The target is an HPt domain-containing protein from Alteromonadaceae.

Target sequence: MVLDKQEALDRLGGNIDLLKMLVTKFVGDYQAIPQDINQFLAAGNTEEALRYVHSIKGAAANLGMHDLMQSAKVCEDNIRANNSLTDSEISELDNAYQAVVSASQQL

Starting nanobody, numbered sequentially along the chain: QVQLVESGGGLVQAGDSLRLSCAASGRKDKIFFMGWFRQAPGKERERVASIFWDVEFLDYADSVKGRFTISRDNAKRTLYLQMNTLKPEDTAVYYCAAFTFFFYLYWGQGTQVTVSS

The predicted pose of the binder on its target:
Amino acid sequence: MVLDKQEALDRLGGNIDLLKMLVTKFVGDYQAIPQDINQFLAAGNTEEALRYVHSIKGAAANLGMHDLMQSAKVCEDNIRANNSLTDSEISELDNAYQAVVSASQQL
Amino acid sequence: QVQLVESGGGLVQAGDSLRLSCAASGRKDKIFFMGWFRQAPGKERERVASIFWDVEFLDYADSVKGRFTISRDNAKRTLYLQMNTLKPEDTAVYYCAAFTFFFYLYWGQGTQVTVSS
Repeated sequence: MVLDKQEALDRLGGNIDLLKMLVTKFVGDYQAIPQDINQFLAAGNTEEALRYVHSIKGAAANLGMHDLMQSAKVCEDNIRANNSLTDSEISELDNAYQAVVSASQQL
Repeated sequence: QVQLVESGGGLVQAGDSLRLSCAASGRKDKIFFMGWFRQAPGKERERVASIFWDVEFLDYADSVKGRFTISRDNAKRTLYLQMNTLKPEDTAVYYCAAFTFFFYLYWGQGTQVTVSS
């Protein structure tokens, strides 16, 4: 599910205004996923790339963004295994993020 | 783990003031959001006042605008809520909440505010 509004609301005590503010901040913080990841990987900074996708995974879990959480988990696992990501893996993560952006406009 | 501890609640008369505190302790994870929430008997929890650290954005529920003031002390990692001109409808358990940089959400255990008419 792209954005489970009810699950996120339940976690936040039913507060829709808080959910809207947090989702807005999340969307703004992660608007440049391919650029950020490629910059970390090009610099050989595997630990920063891992922290970056781990942060996306944690945020997505707390905000009911299950598809994005799963895509971030895949990226996290692949960085741990391979010290890198493919262009396809980065694109799939960004696609999941863009789906969240679209869904957030219905809040 | 970040731990949030509220204090300053109590029983007061209509028209009185109270100041609530919420101290963050434990891990010193970077906090980007803190807020006060309340839950009256038989009602859903509602946001009272909140602050985003990065942009110093302050937001208040309509029912408390002009009466309540949120503020913070960064050195003490403490959030405050000054509640003036209290009304019986302000009676609730008041909770503090915080989001850290990785969007981990923490809640305090609450402090009771009771305003008698």

Every structure and outcome here reflects a model's prediction of the interface, and none is a laboratory measurement.

With leucine in place of Phe33, glutamate in place of Asp54 and methionine in place of Phe103, the nanobody is predicted to be an inferior binder. These substitutions fall in CDR1, CDR2 and CDR3 respectively. Neither version is placed reliably on the target, so contacts cannot explain the difference. The starting nanobody remains the parent sequence, the best so far and the basis for the next design.

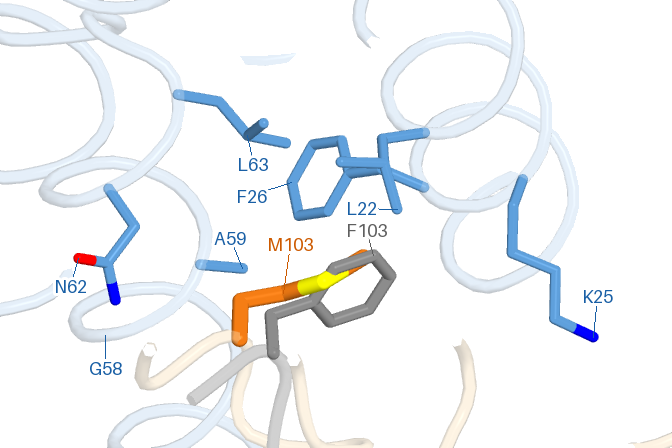
Methionine (orange) in place of binder Phe103 (gray), with target residues in blue, including Leu22, Phe26 and Leu63. The close-ups each come from a single predicted structure, whose polar contacts are dashed; some don't hold up in repeat predictions, and the text doesn't count them.

The next design has tyrosine in place of Phe102 and histidine in place of Phe103, and its predicted binding is diminished. Both substitutions make CDR3 more polar, but with the binding mode still uncertain, the loss cannot be traced to a contact. Neither is kept.

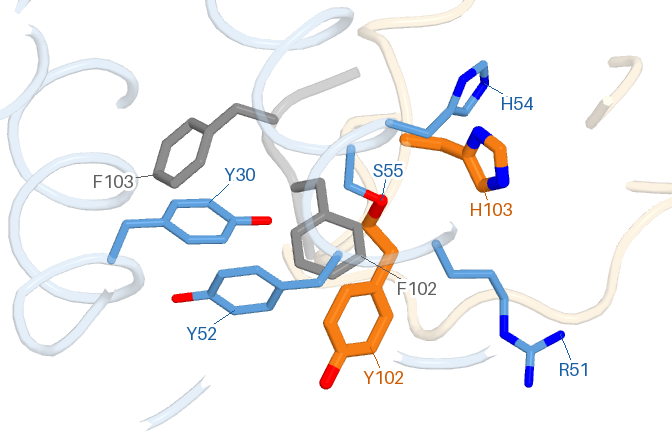
Tyrosine and histidine in place of binder Phe102 and Phe103, with the parent overlaid on the new pose near target Tyr52, His54 and Ser55.

Once CDR1 carries tyrosine in place of Phe32 and methionine in place of Phe33, the nanobody becomes a weaker binder in the model. One ring gains a hydroxyl and the other gives way to a flexible chain. Again there is no dependable structure to interpret, and the parent sequence stands.

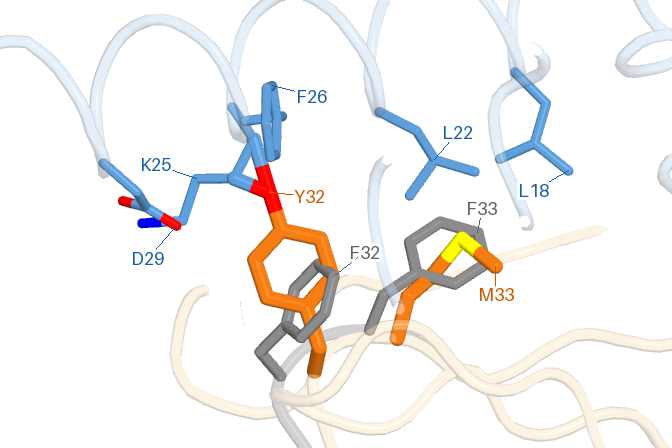
Tyrosine and methionine in place of binder Phe32 and Phe33, near target Leu18, Leu22 and Lys25.

A design with glycine in place of Ser50 and alanine in place of Phe52 behaves computationally much like the parent sequence. In CDR2, the binder's Ala52 now grazes target Met21, while Gly50 makes no lasting contact. A lone methyl group offers little surface to bury, which may be why nothing is gained. The substitutions are dropped.

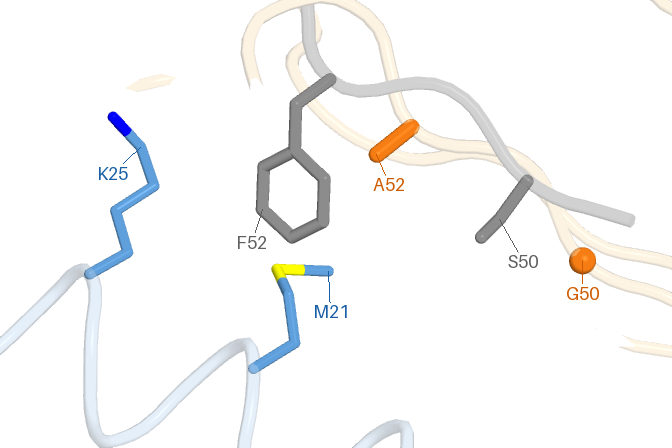
Alanine and glycine in place of binder Phe52 and Ser50, with target Met21 and Lys25.

Tryptophan in place of Phe52 and alanine in place of Trp53, when put into the parent sequence, shift predicted binding favorably. Where the parent had no settled orientation, the binder's Trp52 now rests against Met21, Leu22 and Lys25 on a target helix, and Ala53 makes no consistent contact. The broad indole plausibly suits these nonpolar side chains and the hydrocarbon stem of the lysine, though removing the neighboring tryptophan may also help. This design becomes the parent sequence.

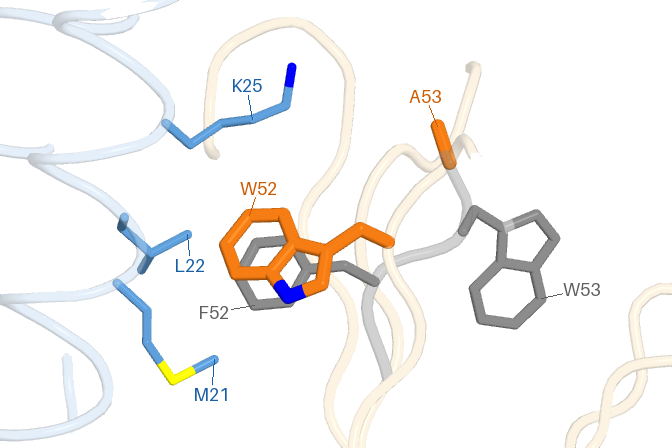
Tryptophan and alanine in place of binder Phe52 and Trp53, with target Met21, Leu22 and Lys25.

In this model, aspartate in place of Phe102 and alanine in place of Tyr104 appear to leave the nanobody no better or worse at binding. The binder's Phe102 lay against target His54 and Ser55, with a backbone hydrogen bond to Asn62. Asp102 keeps the Ser55 contact and instead bonds backbone to backbone with target Ala59. Ala104 only brushes target Asn62, which the tyrosine lay against. Neither ring seems essential, and the parent sequence is unchanged.

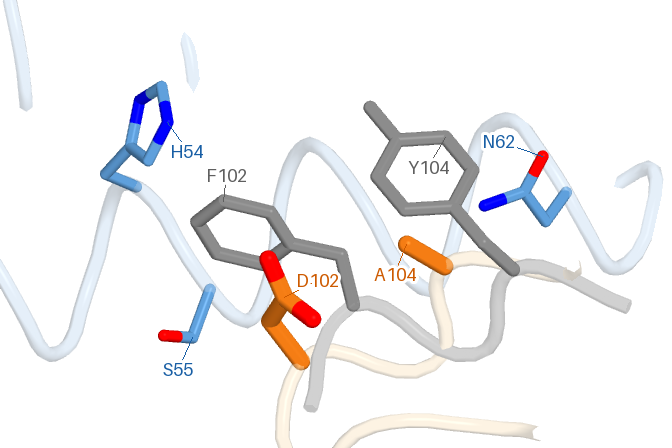
Aspartate and alanine in place of binder Phe102 and Tyr104, near target His54, Ser55 and Asn62.

With tyrosine in place of both Phe99 and Phe102, and serine in place of Phe103, the nanobody is expected to be a far inferior binder. The model can no longer place it reliably. In the parent sequence, which is retained, Phe99 covers target Leu12, Leu18 and Leu22, and Phe103 nestles among target Leu22, Lys25, Phe26, Ala59 and Leu63. Serine cannot fill that largely hydrophobic site, a likely cause, though the tyrosines may contribute.

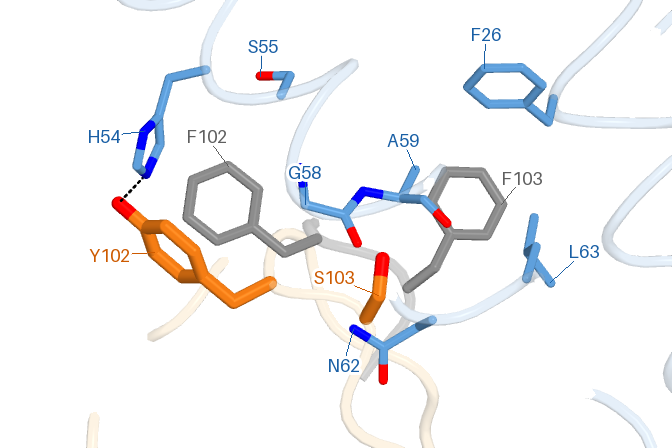
Serine and tyrosine in place of binder Phe103 and Phe102, near target Phe26, His54, Ala59 and Leu63.

Another design pairs methionine in place of Phe99 with serine in place of Phe103, and computed binding is greatly diminished. The binding mode dissolves even with Phe102 intact and a hydrophobic residue at position 99. Suspicion falls further on Ser103, although it is not tested alone. Both substitutions are discarded.

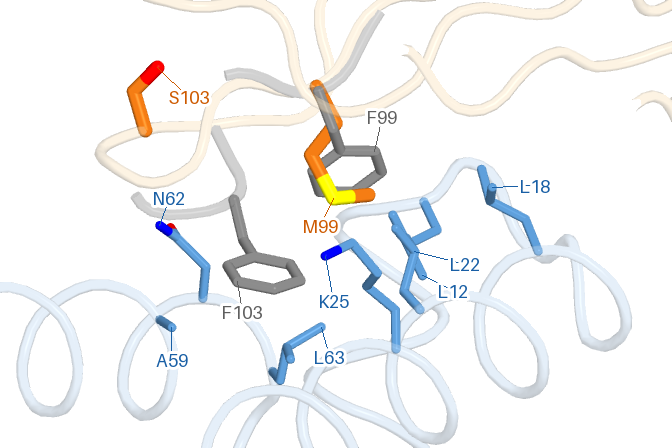
Serine and methionine in place of binder Phe103 and Phe99, overlaid on the parent's pose near target Leu18, Leu22 and Leu63.

Once isoleucine is introduced in place of Lys30, valine in place of Phe99 and aspartate in place of Phe102, the nanobody becomes a much tighter binder by prediction. Position 30 in CDR1 has no stable contact before or after. Of the three target leucines that Phe99 reached, Val99 keeps only Leu22. Asp102 gives up target His54 and Ser55 but retains the backbone hydrogen bond to Asn62.

Elsewhere, the binder's Arg45 gains a backbone hydrogen bond to target Asn15, and its Arg47 a salt bridge with target Asp17. A less bulky CDR3 may let the framework settle closer, but no single substitution can be credited. All three pass into the new parent sequence.

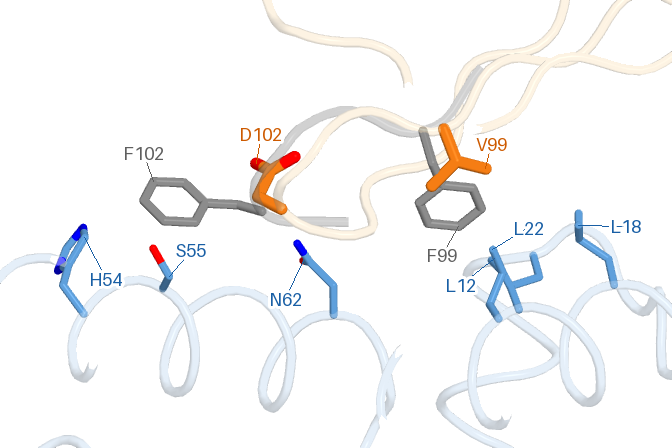
Aspartate and valine in place of binder Phe102 and Phe99, near target Leu18, Leu22, Ser55 and Asn62.

The design with serine in place of Asp54 and leucine in place of Phe103 is modelled as a severely compromised binder. No trustworthy arrangement remains. Serine removes the charge behind the salt bridge from binder Asp54 to target Lys25, and leucine lacks the flat ring that lay among target Leu22, Phe26 and Leu63. Either loss could matter, and the parent sequence stays.

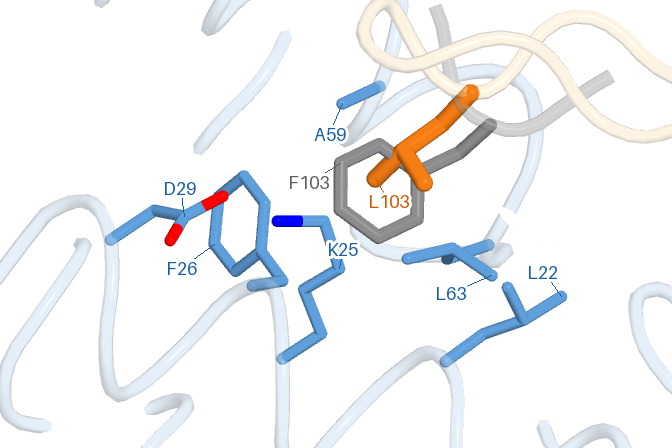
Leucine in place of binder Phe103, with target Leu22, Lys25, Phe26 and Leu63.

Tyrosine in place of Asp102, histidine in place of Tyr104 and arginine in place of Leu105 shift predicted binding very unfavorably. In the parent sequence, binder positions 102 and 104 meet target Asn62, and Leu105 lies against target Leu12 and Leu18. The new design has no well-defined position on the target. A charged arginine beside those leucines and near target Arg11 is one plausible reason. None of the three is kept.

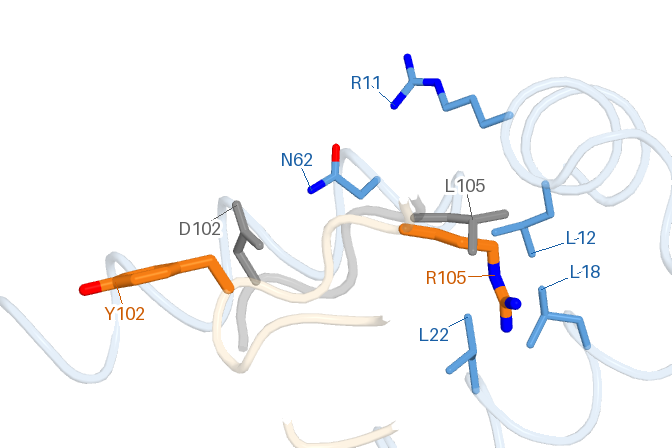
Tyrosine and arginine in place of binder Asp102 and Leu105, overlaid on the parent's pose near target Arg11, Leu12, Leu18 and Asn62.

In this model, isoleucine in place of Ser50 and leucine in place of Phe103 appear to leave the nanobody far worse at binding. The binder's Ser50 had no regular contact to lose, and Asp54 is intact, yet the docking is again uncertain. Hydrophobicity alone may not suffice at position 103, though Ile50 could also crowd the interface. The parent sequence is retained.

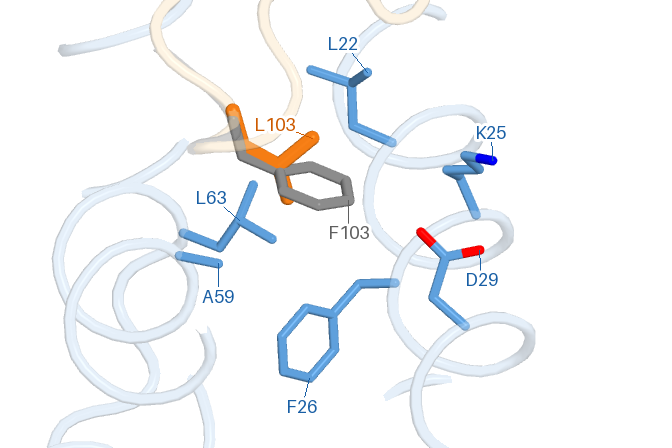
Leucine in place of binder Phe103, overlaid on the parent's pose near target Leu22, Phe26 and Leu63.

With threonine in place of Ser50, phenylalanine in place of Trp52 and tyrosine in place of Phe103, the nanobody is predicted to be an equivalent binder. Thr50 newly reaches target Met21, and Phe52 covers target Met21 and Lys25 as the tryptophan did. Tyr103 loses the Lys25 contact but keeps target Leu22, Phe26, Ala59 and Leu63, adding hydrogen bonds to Asp29 and the Phe26 backbone. The site apparently accepts a hydroxyl when the six-membered ring remains. Without a net gain, the parent sequence stands.

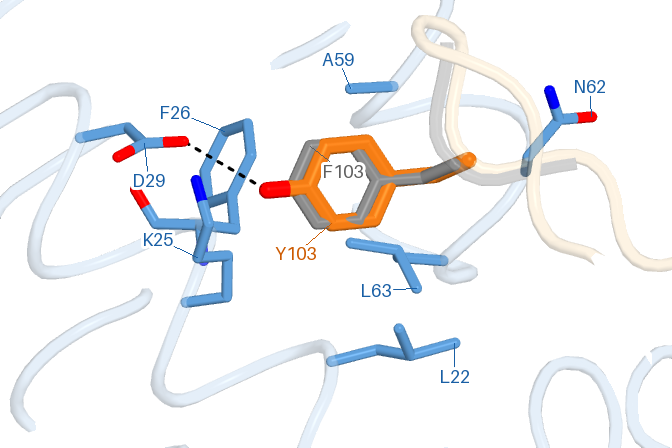
Tyrosine in place of binder Phe103, with target Leu22, Phe26, Asp29 and Leu63.

The next design has asparagine in place of Asp102 and alanine in place of Leu105, and its computed binding is enhanced. Asn102 sheds the charge and preserves the backbone hydrogen bond to target Asn62. Whereas Leu105 lay against target Leu12 and Leu18, Ala105 only skims Arg11 and Leu12. The binder's framework residue Trp107 gains contacts with target Leu12 and Gly13, perhaps because the smaller alanine makes room. The two effects are not separated, and both substitutions enter the parent sequence.

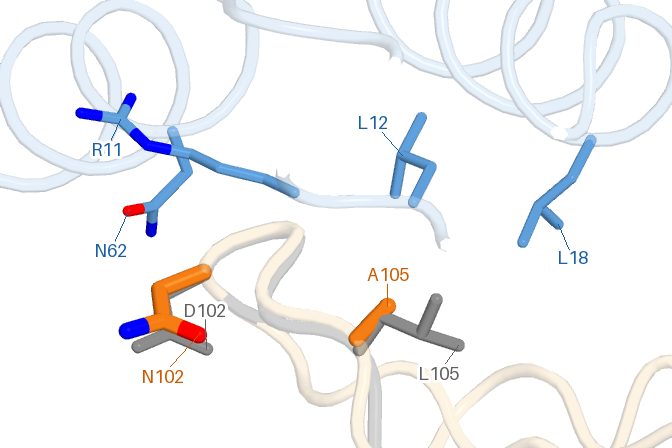
Asparagine and alanine in place of binder Asp102 and Leu105, near target Arg11, Leu12, Leu18 and Asn62.

Once phenylalanine goes in place of Val99 and glutamine in place of Phe103, the nanobody becomes a much weaker binder in the prediction. Its placement is no longer reliable. Earlier parents docked with Phe99, so the likelier cause is a polar amide in the hydrophobic site around target Phe26 and Leu63. Neither substitution is carried forward.

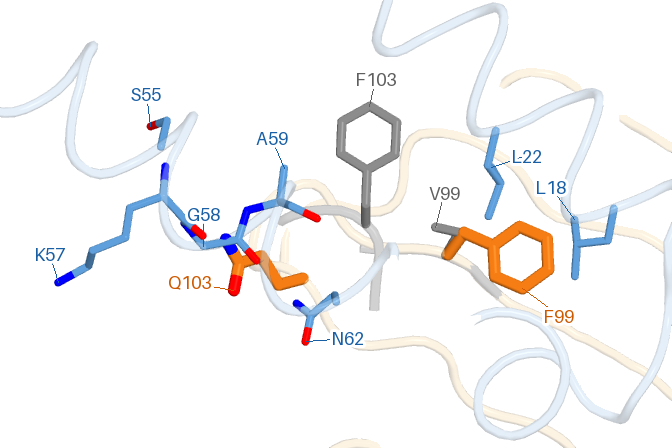
Glutamine and phenylalanine in place of binder Phe103 and Val99, overlaid on the parent's pose near target Leu18, Leu22, Ala59 and Asn62.

A design with isoleucine in place of Phe32, asparagine in place of Phe33 and glutamine in place of Phe103 behaves as a badly compromised binder in the model. In the parent sequence, Phe32 leans on target Leu22 and Lys25, and Phe33 on target Leu18 and Met21. Removing three rings from the same helix face probably explains why no clear binding mode survives. The parent sequence stays.

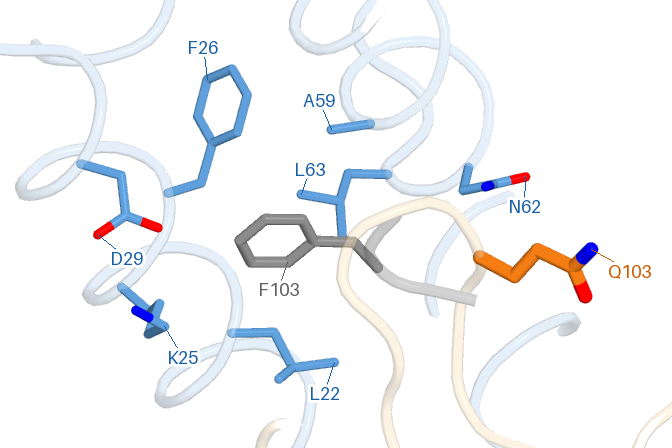
Glutamine in place of binder Phe103, overlaid on the parent's pose near target Leu22, Phe26 and Leu63.

Tyrosine in place of Phe32, proline in place of Phe33 and leucine in place of Val99 shift expected binding sharply for the worse. Although the binder keeps Phe103, the model cannot settle on a complex. Proline removes the ring covering target Leu18 and Met21 and may distort CDR1, while the other two substitutions alter the fit around target Leu22. All three are dropped.

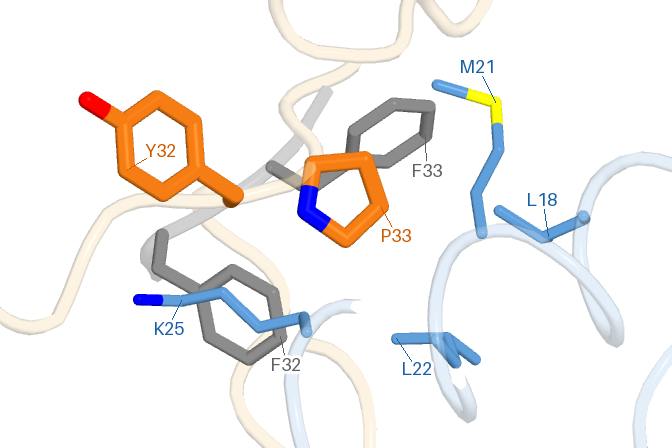
Proline and tyrosine in place of binder Phe33 and Phe32, with target Leu18, Met21, Leu22 and Lys25.

In this model, leucine in place of Phe33, isoleucine in place of Asn102 and aspartate in place of Ala105 appear to leave the nanobody much worse at binding. The docking becomes too uncertain to assign blame. Leu33 offers less surface to target Leu18 and Met21, branched Ile102 could disturb the backbone bond to target Asn62, and Asp105 puts a charge near target Leu12. The parent sequence is unchanged.

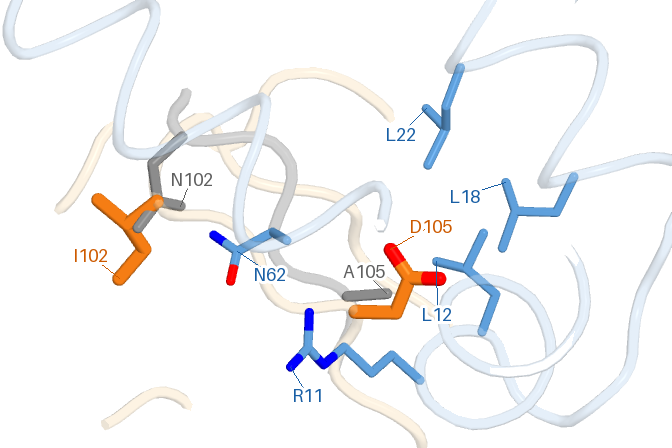
Isoleucine and aspartate in place of binder Asn102 and Ala105, overlaid on the parent's pose near target Arg11, Leu12 and Asn62.

With tryptophan in place of Phe32, tyrosine in place of Phe33 and valine in place of Ala105, the nanobody is predicted to be an inferior binder. Both CDR1 rings keep their target partners, and Val105 sits more firmly against target Leu12. The binder's Trp107 loses target Gly13 and gains a hydrogen bond to the Arg11 backbone. The added bulk may nudge the framework aside, but the contacts do not clearly explain the decline. The substitutions are not kept.

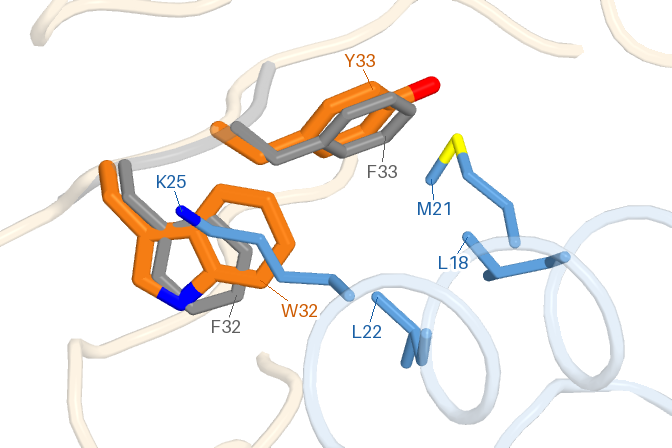
Tyrosine and tryptophan in place of binder Phe33 and Phe32, with target Leu18, Met21, Leu22 and Lys25.

The best design overall has isoleucine in place of Lys30, tryptophan in place of Phe52, alanine in place of Trp53, valine in place of Phe99, asparagine in place of Phe102 and alanine in place of Leu105. It is predicted to bind far better than the starting nanobody, with a confidently modelled interface.

Final sequence: QVQLVESGGGLVQAGDSLRLSCAASGRKDIIFFMGWFRQAPGKERERVASIWADVEFLDYADSVKGRFTISRDNAKRTLYLQMNTLKPEDTAVYYCAAVTFNFYAYWGQGTQVTVSS

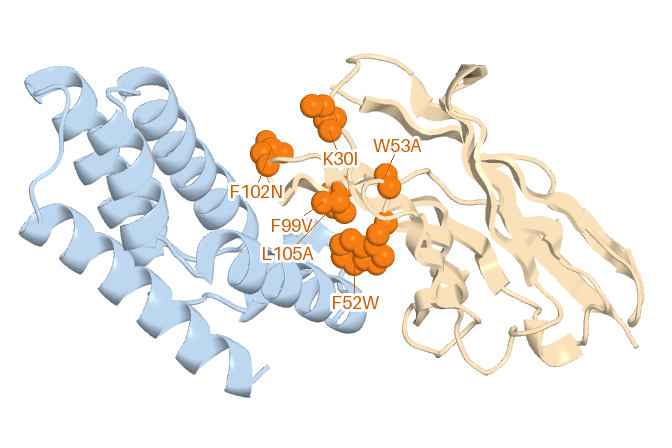
The whole final complex, with the target pale blue, the binder pale orange and side chains that differ from the start as orange spheres.

Against this target, the predictions favor aromatic cover for the helix face bearing Leu18, Met21, Leu22 and Lys25, supplied by the binder's Phe32, Phe33 and Trp52. Binder position 103 appears to need a six-membered aromatic ring, phenylalanine or tyrosine, for the site among target Leu22, Phe26, Ala59 and Leu63. Around it, the favored CDR3 has a compact valine at 99, a small polar residue at 102 with its backbone bonded to target Asn62, and alanine at 105, while Tyr104 also meets Asn62. The framework completes the interface, with Phe37, Arg45 and Trp107 along the target stretch from Leu12 to Leu18, and Arg47 against target Met21.

The predictions disfavor designs with small, polar or aliphatic residues at binder position 103, a nonaromatic residue at 33, or a charge at 105. Each was tested only alongside other substitutions, so these cautions are inferences from recurring patterns.